User: The site on this methyltransferase type 12 domain-containing protein mixes exposed acidic side chains with nonpolar patches and open loop backbone. How can a nanobody satisfy the charges while covering the greasy parts?

Target: MALLRSTIDPDREAADLRAYLGDAYDHERLVHYEAQLETELADIGDEQALYRRSVGYLYNLTAFAMTGTKDPYREWIDAALPAGGRLVDVGCGIGADGLALMRGGGHQVTFADFDNPSVAYLRTRLAALGEAGAAARIVDLDRESLPDGHDLAYAFDVLEHVEEPFALLASMEAAADLVLVNLLEPEPGETALHHELPVRDLLDHATARGLVRYRRFHGGRSHLVLYRGGAPAQSLGLAARLRSRAVRLRGARATG

Starting nanobody: EVQLQASGGGLVQAGGSLRLSCAASGRTRSIYATAWFRQAPGKEREFVTAIKWLGGITSYTDSVKGRFTISRDNAKNTVYLEMNSLKPEDTAVYYCATSTFPGMSDVSRESLYEYWGQGTQVTVSS

Predicted structure:
Amino acid sequence: MALLRSTIDPDREAADLRAYLGDAYDHERLVHYEAQLETELADIGDEQALYRRSVGYLYNLTAFAMTGTKDPYREWIDAALPAGGRLVDVGCGIGADGLALMRGGGHQVTFADFDNPSVAYLRTRLAALGEAGAAARIVDLDRESLPDGHDLAYAFDVLEHVEEPFALLASMEAAADLVLVNLLEPEPGETALHHELPVRDLLDHATARGLVRYRRFHGGRSHLVLYRGGAPAQSLGLAARLRSRAVRLRGARATG
Amino acid sequence: EVQLQASGGGLVQAGGSLRLSCAASGRTRSIYATAWFRQAPGKEREFVTAIKWLGGITSYTDSVKGRFTISRDNAKNTVYLEMNSLKPEDTAVYYCATSTFPGMSDVSRESLYEYWGQGTQVTVSS
């Protein structure tokens, strides 16, 4: 039996977007989202402006949610917190992962991002859930720090986009007892993108704090890393260091 | 994470038809795109066709357009390649491959596919 309880229904994701955009909804933009994104980015010329202002980006985030690419990441949250937990969704976008975790996993989610069109859409999705949605929080990262007192903070497909990934991890570590991130390797044989995220250094950081679970997914492109957050990092004792390194070695050999 | 089984190859006369299947198992909801590549003896593996699972968008290399059709059966997690009007030049081992990472702009690039099936031999006699 699969451990994933926090599933995403692709038909619901598309239907929610259609309902939100109304007459402006264009199904061809959802189907051809890659080409549409390339065109919009070329017109704007600034990736940060795109992420902060674009309504068109809702199509990309919806299409990503519909693919199931992050199903294994949510499975790890459900497995770590089988009775449900208090989560922080860092860089939440349209909230697809957090909504699935609320609906199917029994988790309580704080959604954290900048105020942008994706979060505006998320607000309507939460409002449609009535009391269950009212229990969720949205934190504007331009105005607030991540609140503490959570069981797990996660960031999926976020770290490769921030200027200071270690500072983001420190914020997440302060916010929660567990931190779950995916670290993306650059695409093979290509451009400057593979030099942006220091994957080895970030994995070394997580290892030094205490790895709980580690695997590579998607042919090794994505390192899924669950590690100890909480109080400021202190040196692990010898036995704890060996356990953490053992988790890393086993995960390096395993796929999926 | 994803396992692929290609099947349906065989020996056929020029002008004939074959249907290849690529059955996926494991984390099949993660699949973004499925492609067919082929490799004749002594040659580099080359792109034949691909289908994106969202929306069913297809791409074909020029030499097979109008003769080959790729399709997907969602219920069976299986992608099919219908090959019609086969030519001796189509003789090759055919491989199916998947990518589980969305955002691929050029679906014909071999390096974008993480999971590969075992090949199935197609032989077209004159």

Reply: Its loops must put the right kind of side chain over each patch. All structures and binding changes here are computed by a model, not measured. Numbering runs sequentially along each chain, without an antibody scheme, and mutations are always in the nanobody, whose starting sequence is the initial working design.

User: In CDR1, R27 rests on target P72 and forms a salt bridge with E75; in CDR2, K52 pairs with target E34. Does R27Y+K52Y compromise predicted binding?

Reply: Yes, severely. The model cannot place this mutant reliably. Tyrosine has no positive charge, so losing both ion pairs is a likely cause, though their shares are unknown.

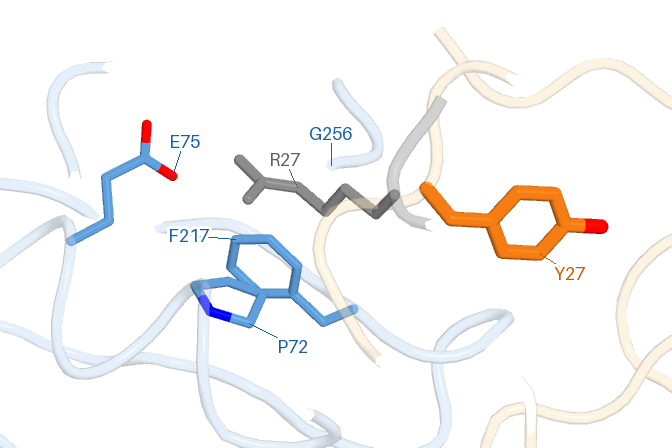
R27Y laid onto the working design's pose near target P72 and E75, with the old side chain gray, the new orange and target residues blue. These views use one predicted model apiece and draw its polar contacts as dashes; a bond that most other predictions lack is treated as absent in the text.

User: In CDR3, F101 lies against target L184 and H218, while Y113 has no steady contact. Does F101L+Y113R improve or worsen predicted binding?

Reply: It improves it, and this becomes the working design. L101 keeps both partners and adds target R221, while nanobody Y115 gains contact with target G219. R113 makes no steady contact either. Smaller leucine may let the loop settle better, but neither mutation is isolated.

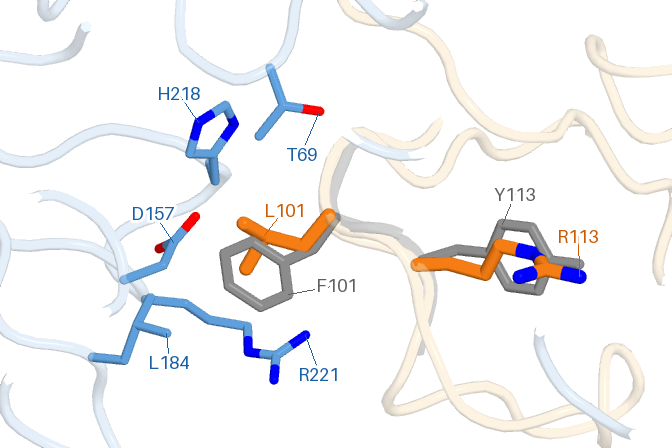
F101L+Y113R with target L184, H218 and R221.

User: S30 in CDR1 hydrogen-bonds to the target's G68 backbone, and M104 in CDR3 touches target E38. Where does S30T+M104R stand?

Reply: Ahead in the predictions, so both are carried forward. T30 nestles against target G68 and P72, and R104 forms a salt bridge with target E187, although L101 leaves target L184. An extra methyl beside proline and a cation among acids are both plausible contributors.

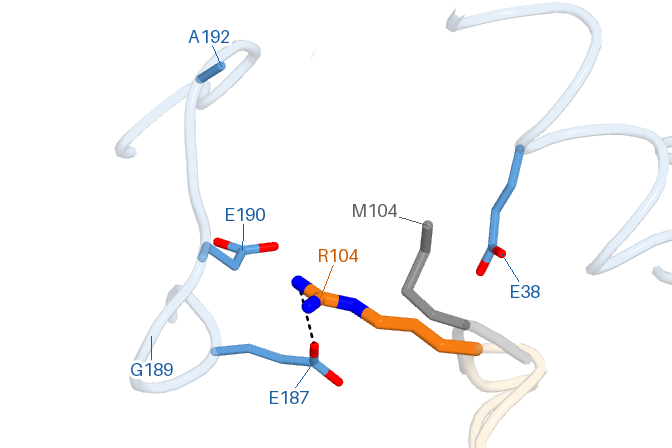
M104R with target E38, E187 and E190.

User: Y32 in CDR1 hydrogen-bonds to target Y33 and E34 and leans on Y33 and T67. Does Y32N make the modelled binder stick better?

Reply: Yes, predicted binding improves, and N32 joins the working design. It stays against target T67 and hydrogen-bonds to T69, which the nanobody's T30 now touches too. The short amide probably lets CDR1 sit closer to this target loop.

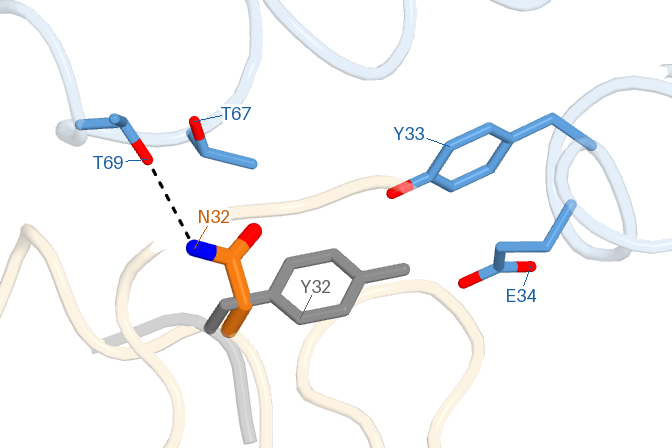
Y32N with target Y33, E34, T67 and T69.

User: R29 in CDR1 has a backbone hydrogen bond to target G68 and a salt bridge to D71; L101 contacts target H218 and R221. Is R29F+L101F tolerated?

Reply: No, predicted affinity drops sharply, and no dependable pose emerges. The starting design accommodates F101, so losing the D71 ion pair is the more tempting explanation, but the pairing leaves that unproven.

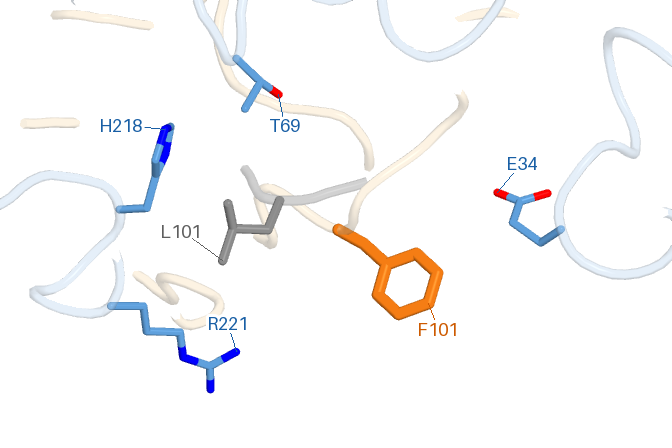
L101F laid onto the working design's pose near target T69, H218 and R221.

User: R27 still meets target P72 and E75. Is R27L bad news?

Reply: Yes, predicted binding suffers badly. L27 touches target G256 instead, and the nanobody's R29, N32 and T100 lose hydrogen bonds to target G68 and T69. Arginine's ion pair probably holds these loops in position, consistent with the earlier tyrosine mutant.

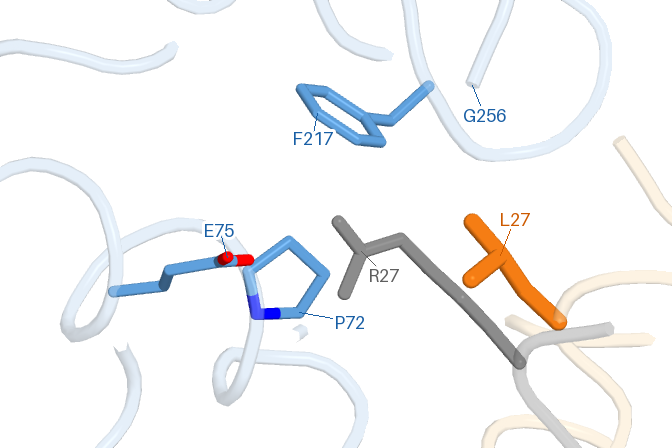
R27L with target P72, E75 and G256.

User: R104 pairs with target E187. Does R104K compromise predicted binding?

Reply: No, it roughly matches the working design, which keeps arginine. K104 only grazes target E34, E38, E187 and E190, while nanobody S105 gains contacts with target A35 and E38. That particular salt bridge seems dispensable; a cation near the acids may suffice.

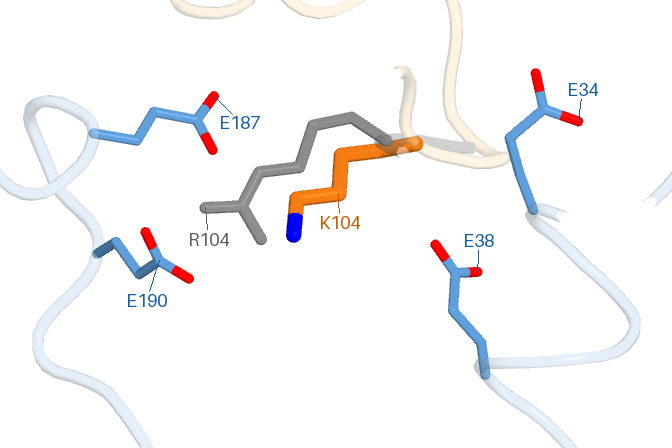
R104K with target E34, E38, E187 and E190.

User: L101 sits against target H218 and R221. Y115, in CDR3, covers target H218 and G219 and hydrogen-bonds to their backbone. Does L101I+Y115K help or hurt?

Reply: It worsens predicted binding. I101 keeps the same partners, but K115 merely brushes G219, and nanobody K52 loses its hydrogen bond to target V31. Losing tyrosine's ring and hydroxyl probably matters, though isoleucine's branching could contribute.

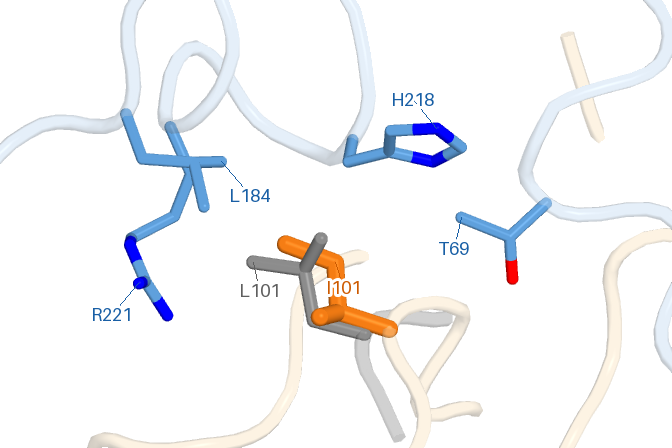
L101I with target L184, H218 and R221.

User: L54 in CDR2 nestles among target L30, V31, Y33, A63 and M66. Where does L54R stand?

Reply: Far behind in the predictions, with no convincing bound arrangement. This pocket is largely nonpolar, so arginine would probably have to bury a long, charged side chain without an acidic partner.

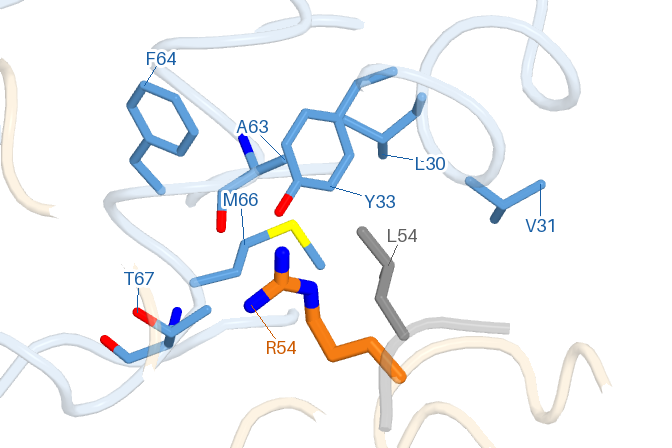
L54R laid onto the working design's pose among target L30, V31, Y33, A63 and M66.

User: I57 in CDR2 touches target H32, and Y115 lies on target H218 and G219. Does I57L+Y115I strengthen predicted binding?

Reply: No, it makes it much worse, leaving the pose uncertain. Isoleucine cannot supply tyrosine's side-chain hydrogen bonding, a plausible cause, though the reshaped residue 57 may also count.

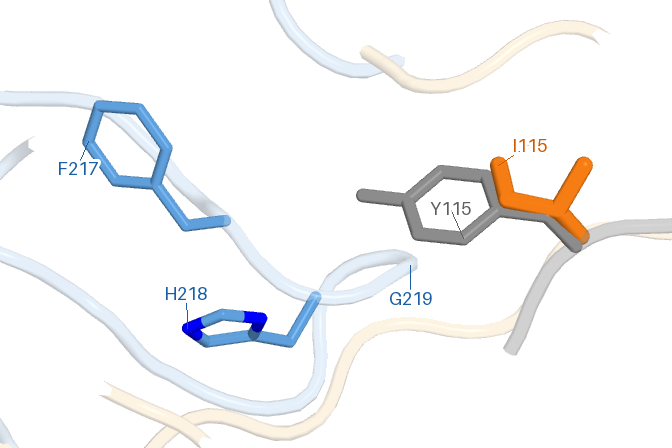
Y115I laid onto the working design's pose near target F217, H218 and G219.

User: L101 contacts target H218 and R221, while L112 in CDR3 only skims R221. Is L101P+L112I tolerated?

Reply: No, much predicted affinity is lost. The nanobody shifts: P101 meets target F64, I112 has no steady partner, and N32 leaves target T67 and T69. Proline's constrained backbone may reshape CDR3, but it isn't tested alone.

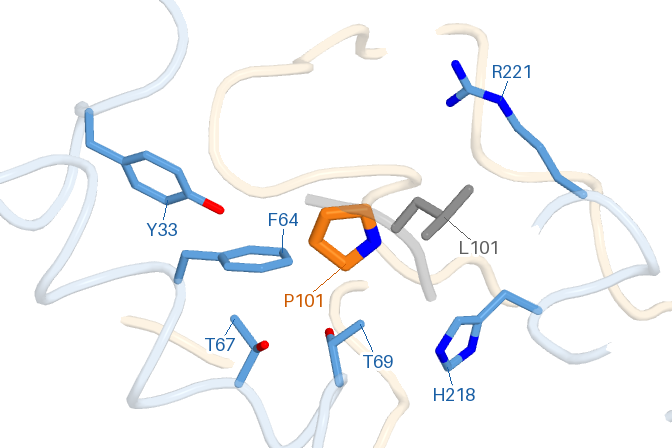
L101P with target F64, H218 and R221.

User: R29 pairs with target D71. E114 in CDR3 lies along target H218, G219 and R221, forming a salt bridge with the arginine. Is R29N+E114D bad news?

Reply: Yes, predicted binding suffers. N29 keeps the backbone bond to target G68 but offers D71 only a neutral hydrogen bond. The shorter D114 keeps its salt bridge while covering less surface. Either change could explain the decline.

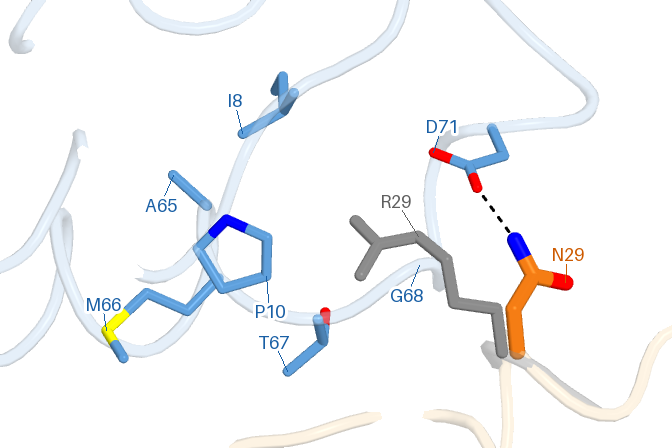
R29N with target G68 and D71.

User: With R29 on target G68 and D71, and I57 on target H32, does R29Y+I57S compromise predicted binding?

Reply: Yes, heavily; the model finds no trustworthy pose. Tyrosine removes the charge facing D71, and serine offers H32 little nonpolar surface, so both are suspects.

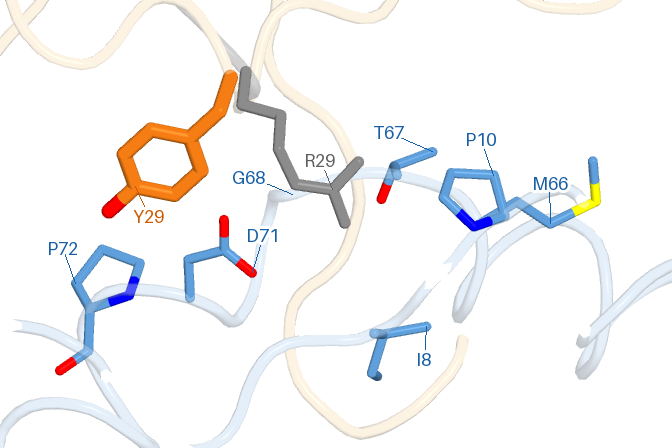
R29Y laid onto the working design's pose near target G68, D71 and P72.

User: T30 touches target G68, T69 and P72, and L54 fills the nonpolar pocket. Does T30W+L54F improve or worsen things?

Reply: It worsens predicted binding. W30 reaches target F217, H218 and G256 but leaves T69, and nanobody R27 comes off target P72. F54 keeps target L30, V31 and M66 but loses Y33 and A63. The larger rings may spoil the fit despite the added reach.

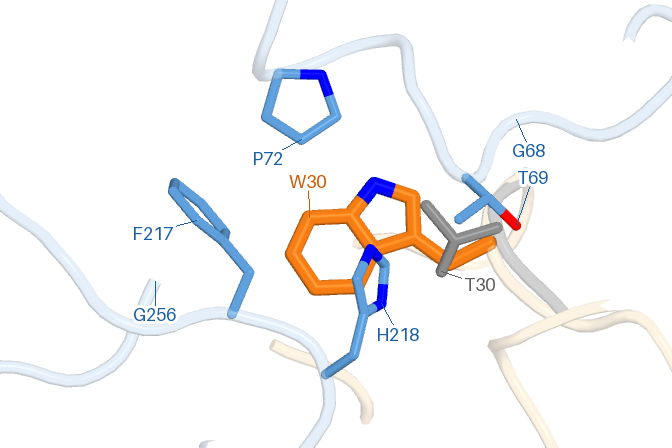
T30W with target G68, P72, F217, H218 and G256.

User: E114 lies along target H218 and G219 and pairs with R221. Where does E114S stand?

Reply: About level in the predictions, so the working design keeps glutamate. S114 touches only H218, and nanobody R104 also loses its bridge to target E187. Neither ion pair appears essential, which points toward R29N as the costlier half of R29N+E114D.

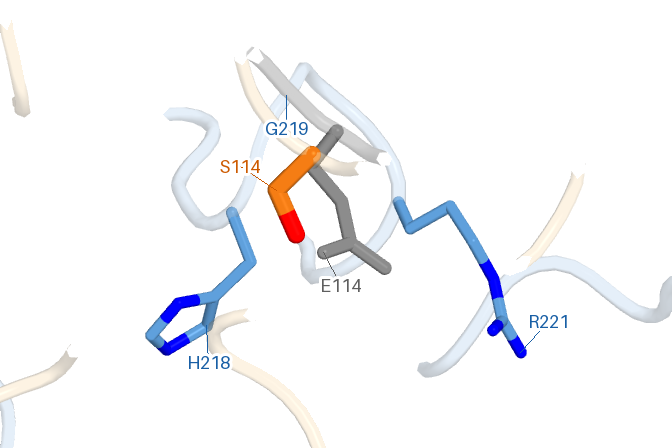
E114S with target H218, G219 and R221.

User: L101 meets target H218 and R221, and Y115 bonds to the target's H218 and G219 backbone. Does L101F+Y115R make the modelled binder stick better?

Reply: No, predicted binding is far worse, without a reliable pose. Arginine may be a poor substitute for tyrosine's flat ring, or phenylalanine may no longer fit the revised interface.

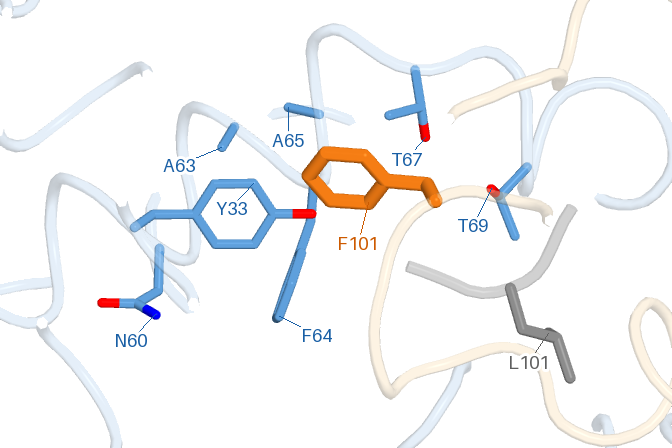
L101F laid onto the working design's pose near target Y33, F64 and T69.

User: T30 rests on target G68, T69 and P72, and I57 on target H32. Is T30N+I57M tolerated?

Reply: No, predicted affinity falls steeply. N30 retains only G68. M57 still touches H32, but nanobody K52 loses its bond to the target's V31 backbone. Losing two compact, branched side chains may loosen the fit, though these contacts hardly explain so large a drop.

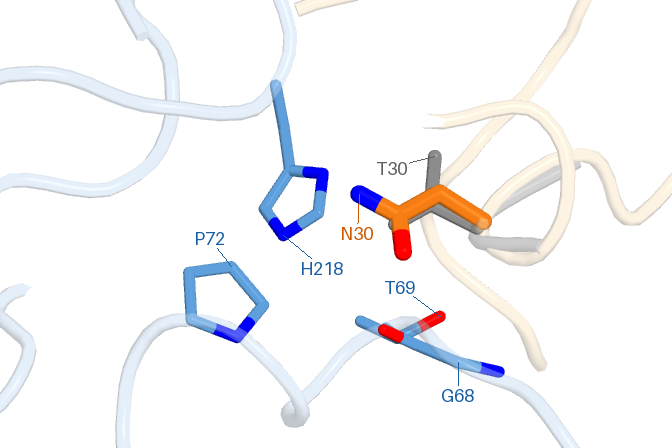
T30N with target G68, T69 and P72.

User: Which design comes out best overall?

Reply: The one carrying S30T+Y32N+F101L+M104R+Y113R. It is predicted to bind far better than the start, with a confidently modelled interface.

Final nanobody: EVQLQASGGGLVQAGGSLRLSCAASGRTRTINATAWFRQAPGKEREFVTAIKWLGGITSYTDSVKGRFTISRDNAKNTVYLEMNSLKPEDTAVYYCATSTLPGRSDVSRESLREYWGQGTQVTVSS

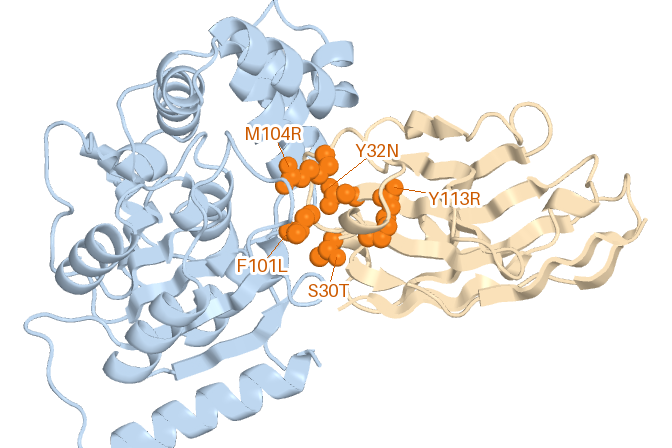
The final complex, with the target pale blue, the nanobody pale orange and side chains that differ from the start as orange spheres.

User: What does this target want from a binder?

Reply: The predictions favor arginine at nanobody position 27, facing target E75, and leucine at 54, in the nonpolar pocket around target V31 and M66. At 32, they prefer a small amide that can hydrogen-bond to target T69. Single mutations support each of these choices.

Paired mutations suggest keeping the nanobody's R29 and K52 opposite target D71 and E34, compact T30 against target G68 and P72, I57 on target H32, and L101 and Y115 against the loop around target H218. There is more freedom at nanobody position 104, where lysine does about as well as arginine, and at 114, where serine can replace glutamate.

The predictions argue against removing the cations at 27, 29 and 52 or putting charge into the pocket at 54. More tentatively, they disfavor large rings at 30 and 54, proline at 101, and giving up the tyrosine at 115.